# Fitting a minibinder to a WD40 repeat protein

A site made largely of β-strands poses two chemical problems at once. Its backbone offers hydrogen bonds that demand precise alignment, while its side chains mix greasy surfaces with charges that are costly to bury. Here the site belongs to a WD40 repeat domain-containing protein from Nostocaceae, and the binder has 90 residues.

Target sequence: MPLSCRVLACGIRENQVCVWEFLSDRIIHTLRGTAPCLMSKNGRILIYSTGNNEIIVWDLALNSQLCTLQGHTAPIGYIAMSNDYEFIASYSIDRTIKIWGLVEE

Starting binder: PSKKEKLEELVKMLEGGEGLPPLPEDEPYMIEIFLYEDGELVLQAVSWVSPGMDYRKVLRKAAEKAKKHVDEADKLIIRIYGVDYIKNLN

Predicted structure:
């Protein structure tokens, strides 16, 4: 059953990122991070920001962090993901857009 | 009207289908709610609407999360299938 049909993610400024199971409205995960956040279409990958201008890639199926994307020097304004989950685009108040590869290499 | 009432008004308009693009029935799409204060993102709620799901339920659930923080914001954006619906909360 795809997680994207079952979960809602909510990132709050400097407080927490929560993931709810949609039907039960029960919190499944509480993570230390903030908006912006984004979830892959298949519901497996959660991407969210930190207060240190970093982006965390989290595997919801493994309940573990896959990697940290570092390079922005100011807060993240938004995050987008390609349909095939190969790339993330991020915009920061540092006036840059960065493209990150999520698959090997 | 209060900020909570402004959020509720926009949500009800969208639940009624006003202003929505044609929504796909055979592929998933995103619903997002953004709250801003002076250009700073306060909250983002995101979920996918999958084929067979009622987008109104997804929108309502996301709105419930946003409602808890709407008083902290001056701008509300609801995004459905890539279309933005913007409300000034001041």
């Amino acid at each position: 059953m795809p997680l994207s049909c079952r979960v809602l993610a909510c990132g709050i400024r400097e407080n927490q990122v929560c993931v709810w199971e949609f039907l039960s409205d029960r919190i499944i995960h509480t993570l230390r991070g903030t908006a912006p956040c984004l979830m892959s279409k298949n519901g497996r990958i959660l991407i969210y920001s930190t207060g240190n201008n970093e982006i965390i890639v989290w595997d919801l199926a493994l309940n573990s962090q896959l990697c940290t994307l570092q390079g922005h020097t100011a807060p993240i304004g938004y995050i987008a993901m390609s349909n095939d989950y190969e790339f993330i685009a991020s915009y920061s108040i540092d006036r840059t857009i960065k493209i990150w590869g999520l698959v090997e290499e | 009207p209060s900020k909570k009432e402004k959020l509720e008004e926009l949500v009800k308009m969208l639940e009624g289908g006003e202003g929505l693009p044609p929504l796909p029935e055979d592929e998933p799409y995103m619903i997002e709610i953004f709250l801003y204060e002076d250009g700073e993102l306060v909250l983002q709620a995101v979920s996918w609407v999958s084929p067979g799901m009622d987008y109104r339920k997804v929108l309502r659930k996301a709105a419930e999360k946003a409602k808890k923080h709407v008083d902290e914001a001056d701008k509300l954006i609801i995004r459905i299938y890539g279309v933005d619906y913007i409300k000034n909360l001041n």

All structures and outcomes here are computed predictions, and none comes from an assay.

In the starting model, the binder's second strand pairs with the target's backbone at Ala9, Gly11 and Arg13, and its second helix lies alongside. A script picks the swaps, and each variant is compared with the parent sequence, the best design up to that point. Swaps always refer to binder residues.

## The pairing strand

Q: True or false: Pro28→Asn/Ala45→Phe is predicted to bind less tightly than the parent sequence.

A: True, and by a wide margin. In the parent, Pro28 rests on target Lys41 and Ala45 on target Cys10. The variant has no reliable docked structure. A phenyl ring may not fit where a methyl group sat, though the loop swap could also be responsible.

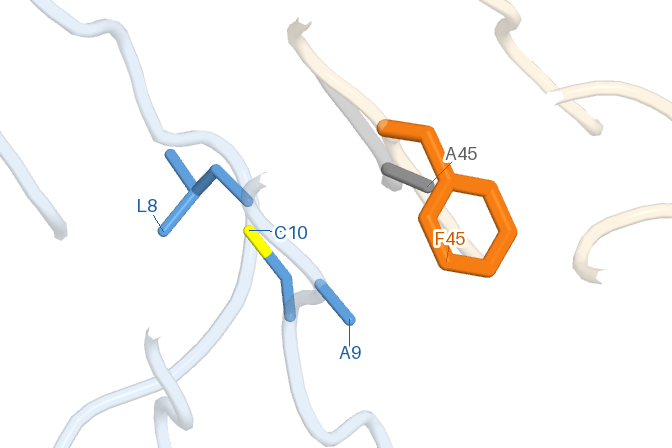
Ala45→Phe near target Leu8, Ala9 and Cys10, with the old side chain in gray, the new one in orange and the target's residues in blue. Here and below, any dashes link polar atoms that lie close in one sampled model; a bond that most other predictions lack is treated as absent in the text.

Q: A quick check on Glu40→Trp/Val42→Asp: predicted gain, loss or wash?

A: A large loss. Glu40 forms a salt bridge with target Arg13, and Val42 pairs with that residue's backbone. The model cannot place the variant with confidence. Tryptophan removes the charge pair and aspartate is a poor strand former, so either could contribute.

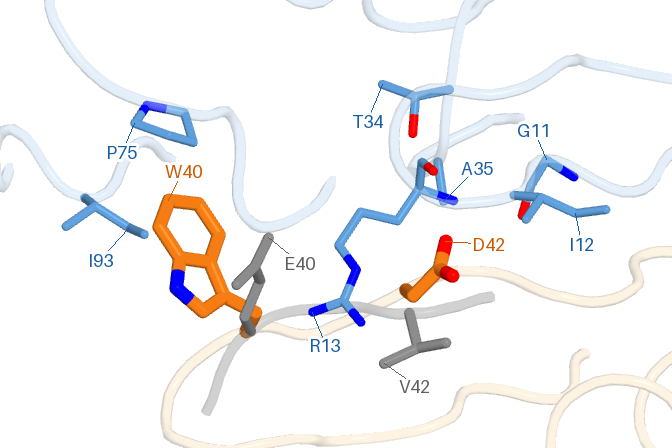
Glu40→Trp/Val42→Asp laid onto the parent's pose, near target Ile12, Arg13 and Ile93.

## The helix and the far end of the strand

Q: How does Lys61→Arg/Lys65→Arg rate for predicted binding?

A: Neutral, most likely. Arg61 keeps lysine's contact with target Phe22, adding a hydrogen bond to its backbone and a salt bridge to target Asp25. Arg65 repeats what Lys65 does at target Leu8, Trp20 and Asp25. The extra polar bonds may earn little because water competes for them. The parent stays.

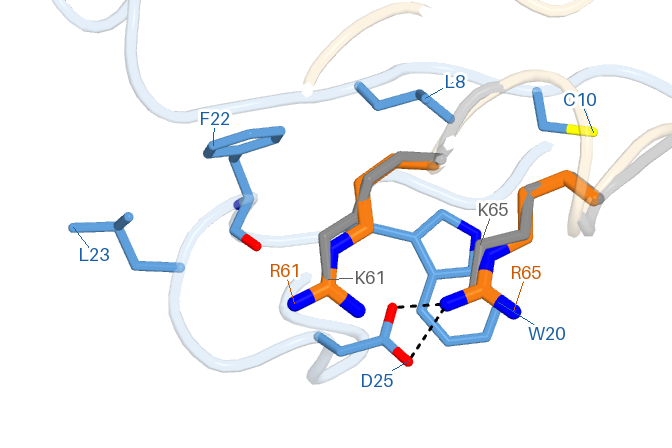
Lys61→Arg/Lys65→Arg beside target Leu8, Trp20, Phe22 and Asp25.

Q: Does predicted binding rise after Val42→Ile/Trp48→Glu?

A: No, it falls. Ile42 keeps the backbone pairing with target Arg13 and also leans against that residue. Trp48, however, packs against target Ser40 and Lys41 and hydrogen-bonds to the backbone of Met39 and Ser40, whereas Glu48 turns to target Arg6 for a salt bridge. Binder Met30 also leaves target Leu38. The new charge pair seems a poor trade for the indole, although neither swap is tested alone.

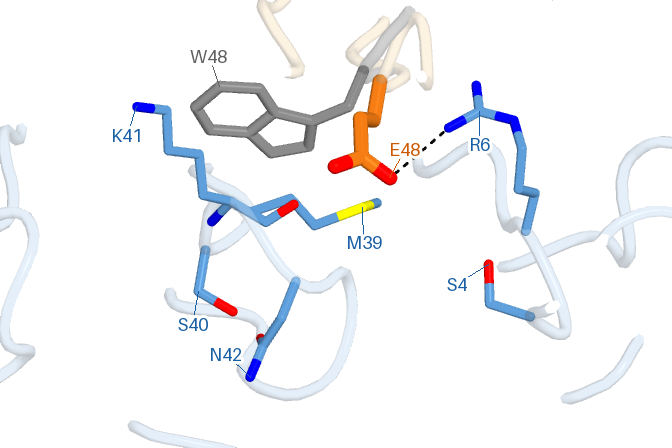
Trp48→Glu among target Arg6, Met39, Ser40 and Lys41.

Q: With Lys61→Leu, would you expect a stronger or weaker binder?

A: Stronger, by prediction. Lysine touches only target Phe22, while leucine covers Leu8 as well, a natural match for two nonpolar side chains. Elsewhere, binder Phe34 and Arg79 pick up target Tyr78, and binder Val46 meets target Cys37. This swap is carried forward.

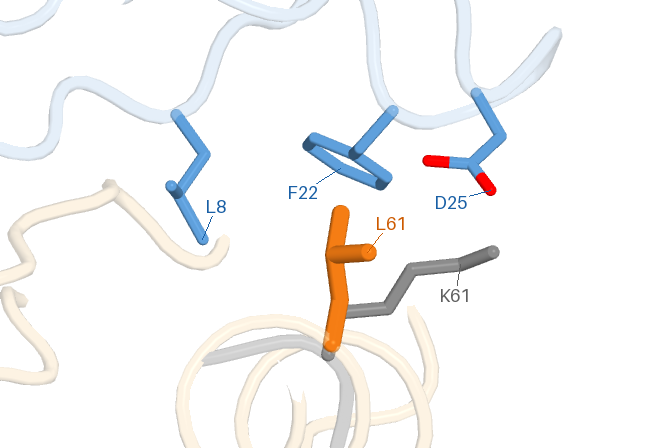
Lys61→Leu next to target Leu8, Phe22 and Asp25.

## Around target Cys10 and Ile12

Q: How does Leu43→Lys/Lys65→Tyr compare with the parent sequence?

A: It probably underperforms by a long way in predicted binding. Leu43 lies on target Cys10 and Ile12, while Lys65 touches target Trp20 and pairs with Asp25. No dependable pose emerges for the variant. Burying lysine's charge on a nonpolar patch is a plausible cause, but this pair alone cannot establish it.

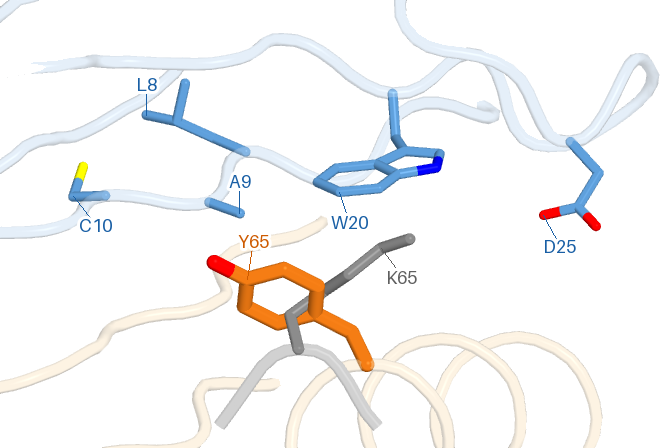
Lys65→Tyr near target Leu8, Cys10, Trp20 and Asp25.

Q: True or false: His69→Asp lowers the predicted affinity.

A: True, and sharply. His69 rests on target Ile12, and the shorter, charged aspartate finds no lasting partner. The binder shifts, losing the links from its Glu40 and Val42 to target Arg13. New backbone bonds form with target Leu8, Cys10 and Ile12, each one residue away from an original partner. The histidine ring apparently helps hold the strand in register.

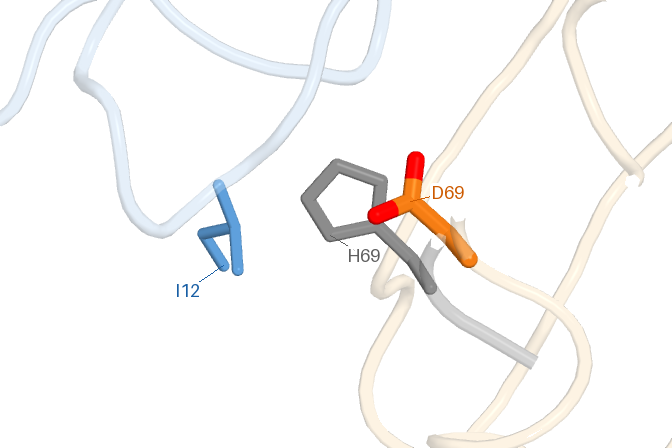
His69→Asp beside target Ile12.

Q: Is Gln44→His/Lys65→Tyr a predicted gain, loss or wash?

A: A gain. His44 preserves glutamine's contacts, pairing with target Gly11, packing on Pro36 and Cys37, and hydrogen-bonding to the Cys37 backbone. Tyr65 gives up target Trp20 and the Asp25 salt bridge to lie on Leu8 and Cys10. Binder Leu61 now reaches target Trp20, and binder Trp48 packs against target Met39.

Broader nonpolar coverage may explain the gain, though the two swaps share the credit, and both enter the parent sequence. Since Tyr65 is acceptable here, Leu43→Lys becomes the likelier culprit in the earlier pair.

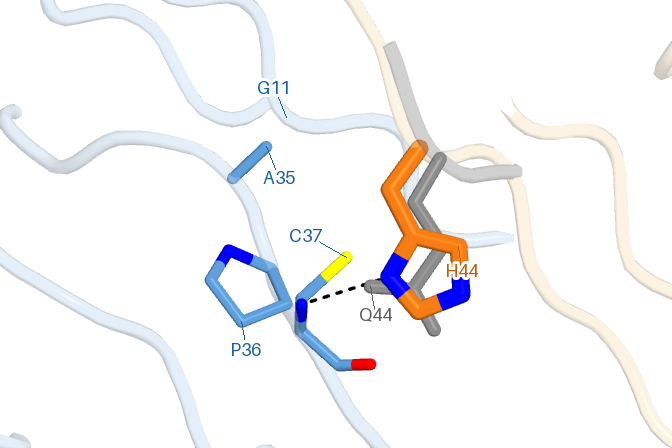
Gln44→His by target Gly11, Pro36 and Cys37.

Q: How would you rate Leu43→Val/Ser47→Glu for predicted binding?

A: Very harmful, most likely. Leu43 spans target Cys10 and Ile12, and Ser47 sits against target Leu8 while hydrogen-bonding to the Val7 backbone. The variant's placement is too uncertain to read contacts from. Valine may be too short for its patch, or glutamate too large and charged for serine's spot.

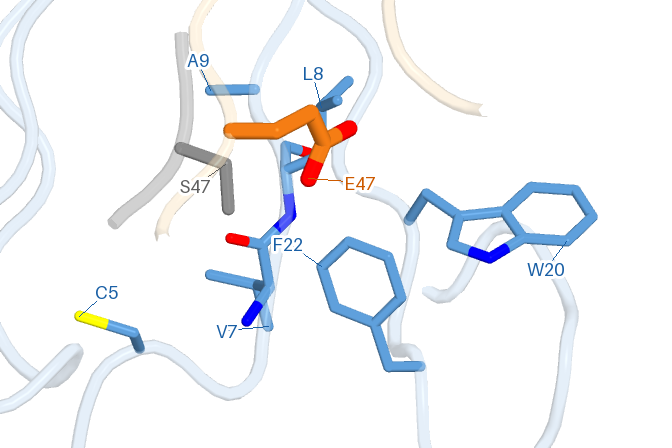
Ser47→Glu laid onto the parent's pose, near target Val7, Leu8 and Ala9.

## The aromatic patch and the strand's flanks

Q: Does Glu40→Met/Leu61→Arg raise predicted binding?

A: Yes, it rises. Glu40 by now only grazes target Arg13, and methionine finds a nonpolar partner in target Ile93. Arg61 retains leucine's contacts with target Leu8, Trp20 and Phe22, plausibly because its long stem and flat head can lie against such surfaces. Binder Tyr65 also reaches target Cys18. Both swaps are kept, and their separate contributions are unknown.

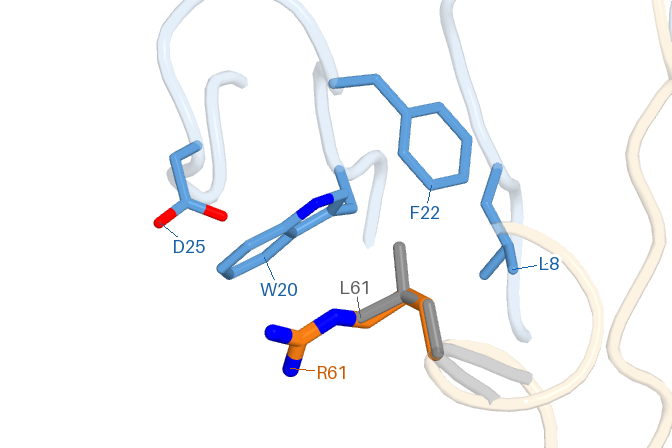
Leu61→Arg against target Leu8, Trp20 and Phe22, with Asp25 nearby.

Q: Would His44→Tyr make a stronger or weaker binder in the model?

A: Much weaker. His44 pairs with target Gly11, touches Pro36 and hydrogen-bonds to the Cys37 backbone. With tyrosine, no convincing complex forms. Glutamine and histidine both make that last bond, so the position seems to need a modestly sized polar group that tyrosine's long ring cannot mimic.

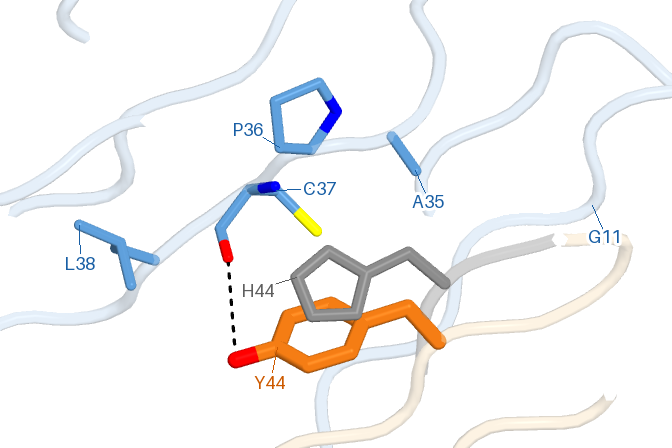
His44→Tyr near target Gly11, Pro36 and Cys37.

Q: How is Ser47→Ala/Trp48→Lys expected to fare against the parent sequence?

A: It probably binds far less well. Ala47 still touches target Leu8 but lacks the hydroxyl to bond with the Val7 backbone. Lys48 leaves tryptophan's seat among target Cys5, Met39, Ser40 and Lys41 for Asn42 and Gly43. Binder Pro28, Met30 and Glu37 lose their usual partners, and new contacts with target Met39 and Arg6 do not appear to compensate.

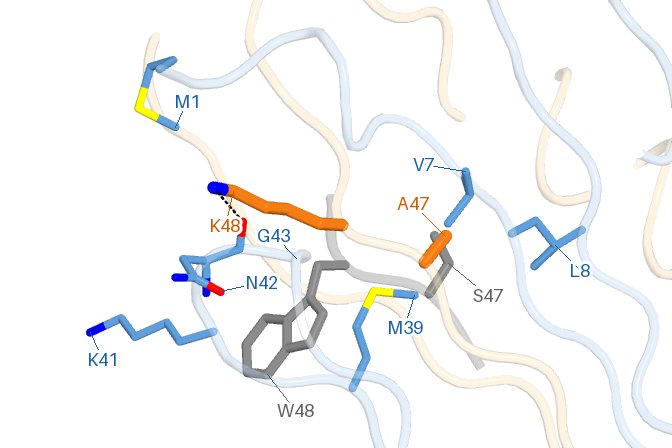
Ser47→Ala/Trp48→Lys near target Val7, Leu8, Met39, Lys41 and Asn42.

Q: True or false: Glu32→Asp/Arg61→Tyr is computed to bind less tightly than the parent.

A: True. Glu32 only brushes target Tyr78, and aspartate holds no contact. Tyr61 keeps target Trp20 and Phe22 but misses Leu8. Binder Tyr65 gains target Ile27, while binder Met30 loses target Leu38. Uncovering Leu8 may matter, since position 61 reaches it in both favorable variants that change this residue.

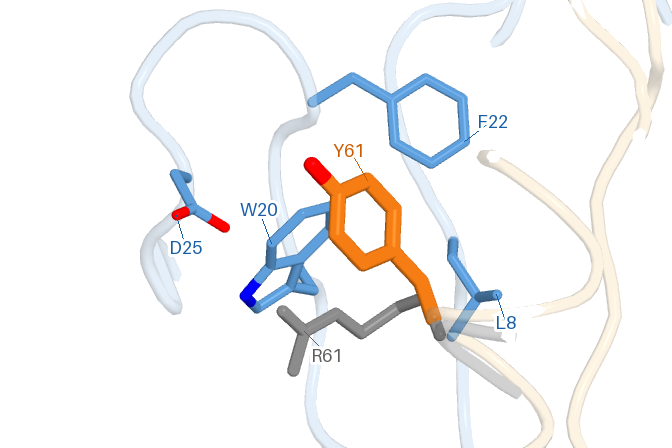
Arg61→Tyr beside target Leu8, Trp20 and Phe22.

Q: Gain, loss or wash: what is predicted for Pro51→Glu/Arg61→Met?

A: A large loss. Neither residue at position 51 holds on to the target, and Met61 keeps target Trp20 and Phe22 while missing Leu8. The strand's pairing changes too: binder His44 and Val46 bond to target Cys10 and Leu8, and binder Val42 lets go of target Arg13. Binder Met40 and Leu41 lose packing. Removing proline could loosen the loop, but the contacts do not reveal which swap drives the rearrangement.

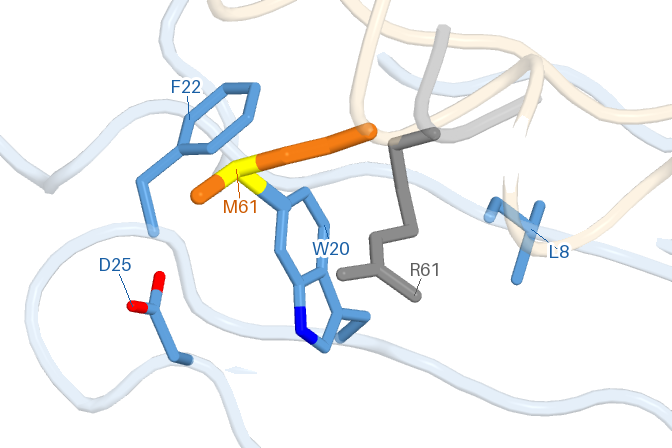
Arg61→Met near target Leu8, Trp20 and Phe22.

## The neighboring strands and loop

Q: What rating does Met30→Glu/Arg79→His earn for predicted binding?

A: Neutral, most likely. Packing on target Leu38 dwindles to a light touch with Glu30, and His79 drops arginine's marginal contact with target Tyr78. Binder Val46 gains target Met39. These outer contacts seem to carry little weight, and the parent is retained.

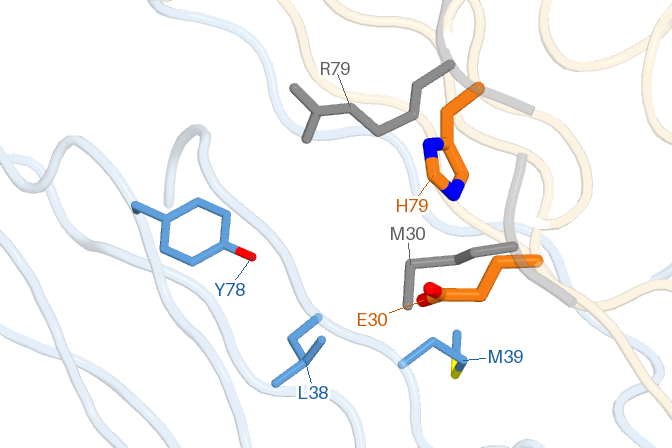
Met30→Glu/Arg79→His near target Leu38, Met39 and Tyr78.

Q: Does the model show binding rising after Trp48→Tyr/Arg79→Tyr?

A: No, it falls steeply. Trp48 fills a niche and hydrogen-bonds to the backbone of target Met39, whereas Arg79 hardly reaches target Tyr78. The variant yields no trustworthy pose. Position 79 has already tolerated histidine, so suspicion falls on the loss of tryptophan, whose broad ring and NH group tyrosine cannot reproduce.

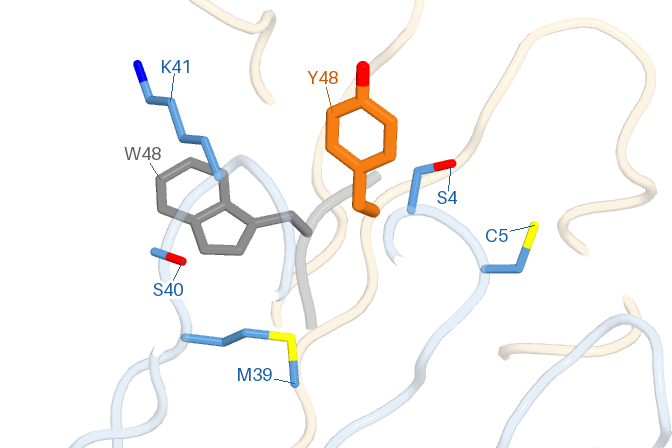
Trp48→Tyr among target Cys5, Met39, Ser40 and Lys41.

Q: Is Ala45→Lys/Ser50→Tyr predicted to be a stronger or weaker binder?

A: Much weaker. Ala45 sits on target Cys10, and Ser50 hydrogen-bonds to the backbone of target Cys5. Both swaps put bulk where a small residue fits, and the model cannot settle on a binding mode. Crowding at either position could explain it.

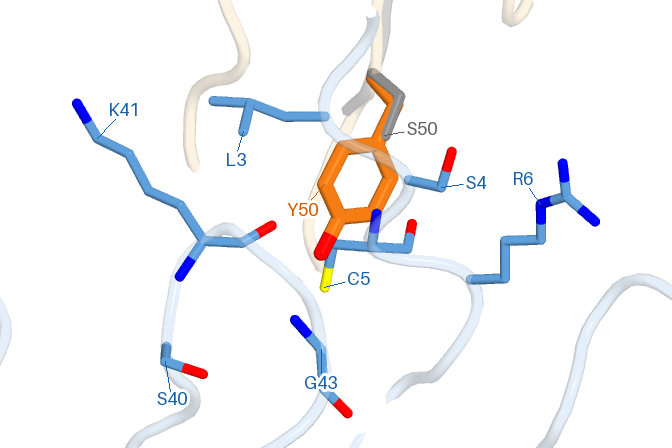
Ser50→Tyr laid onto the parent's pose, near target Ser4, Cys5 and Arg6.

## What the site wants

The best design carries Glu40→Met/Gln44→His/Arg61/Tyr65, with the last two replacing the starting lysines. It has a confidently modelled interface and is predicted to bind far better than the start.

Final binder: PSKKEKLEELVKMLEGGEGLPPLPEDEPYMIEIFLYEDGMLVLHAVSWVSPGMDYRKVLRRAAEYAKKHVDEADKLIIRIYGVDYIKNLN

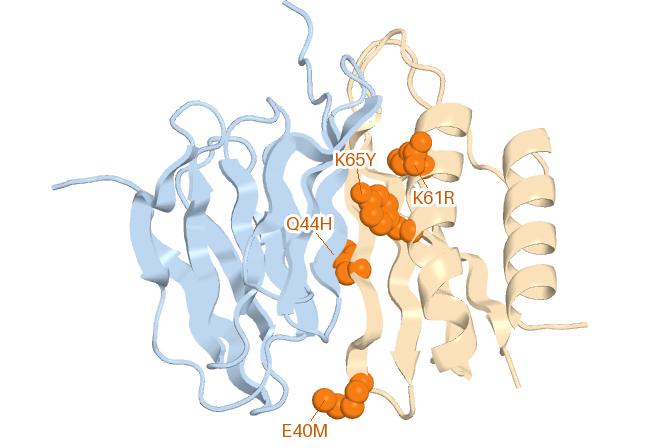
The final complex, with the target in pale blue, the binder in pale orange and the side chains that differ from the start as orange spheres.

The predictions favor a strand held in register, with binder positions 42, 44 and 46 pairing with target Arg13, Gly11 and Ala9. Along it, they favor leucine at 43, a compact hydrogen-bond donor at 44, small residues at 45 and 47, and tryptophan at 48. Methionine at 40 offers a contact with target Ile93.

On the binder's helix, they favor a residue at 61 that reaches target Leu8 as well as the aromatic rings, as leucine and arginine can. Tyr65 covers target Leu8, Cys10 and Cys18, and His69 covers target Ile12. Additional polar bonds around target Asp25 bring no evident benefit.

The clearest things to avoid, each tested alone, are tyrosine at binder position 44 and aspartate at 69. With less certainty, because those swaps come in pairs, the predictions also discourage adding charge or bulk at 43, 45 and 47, and giving up Trp48.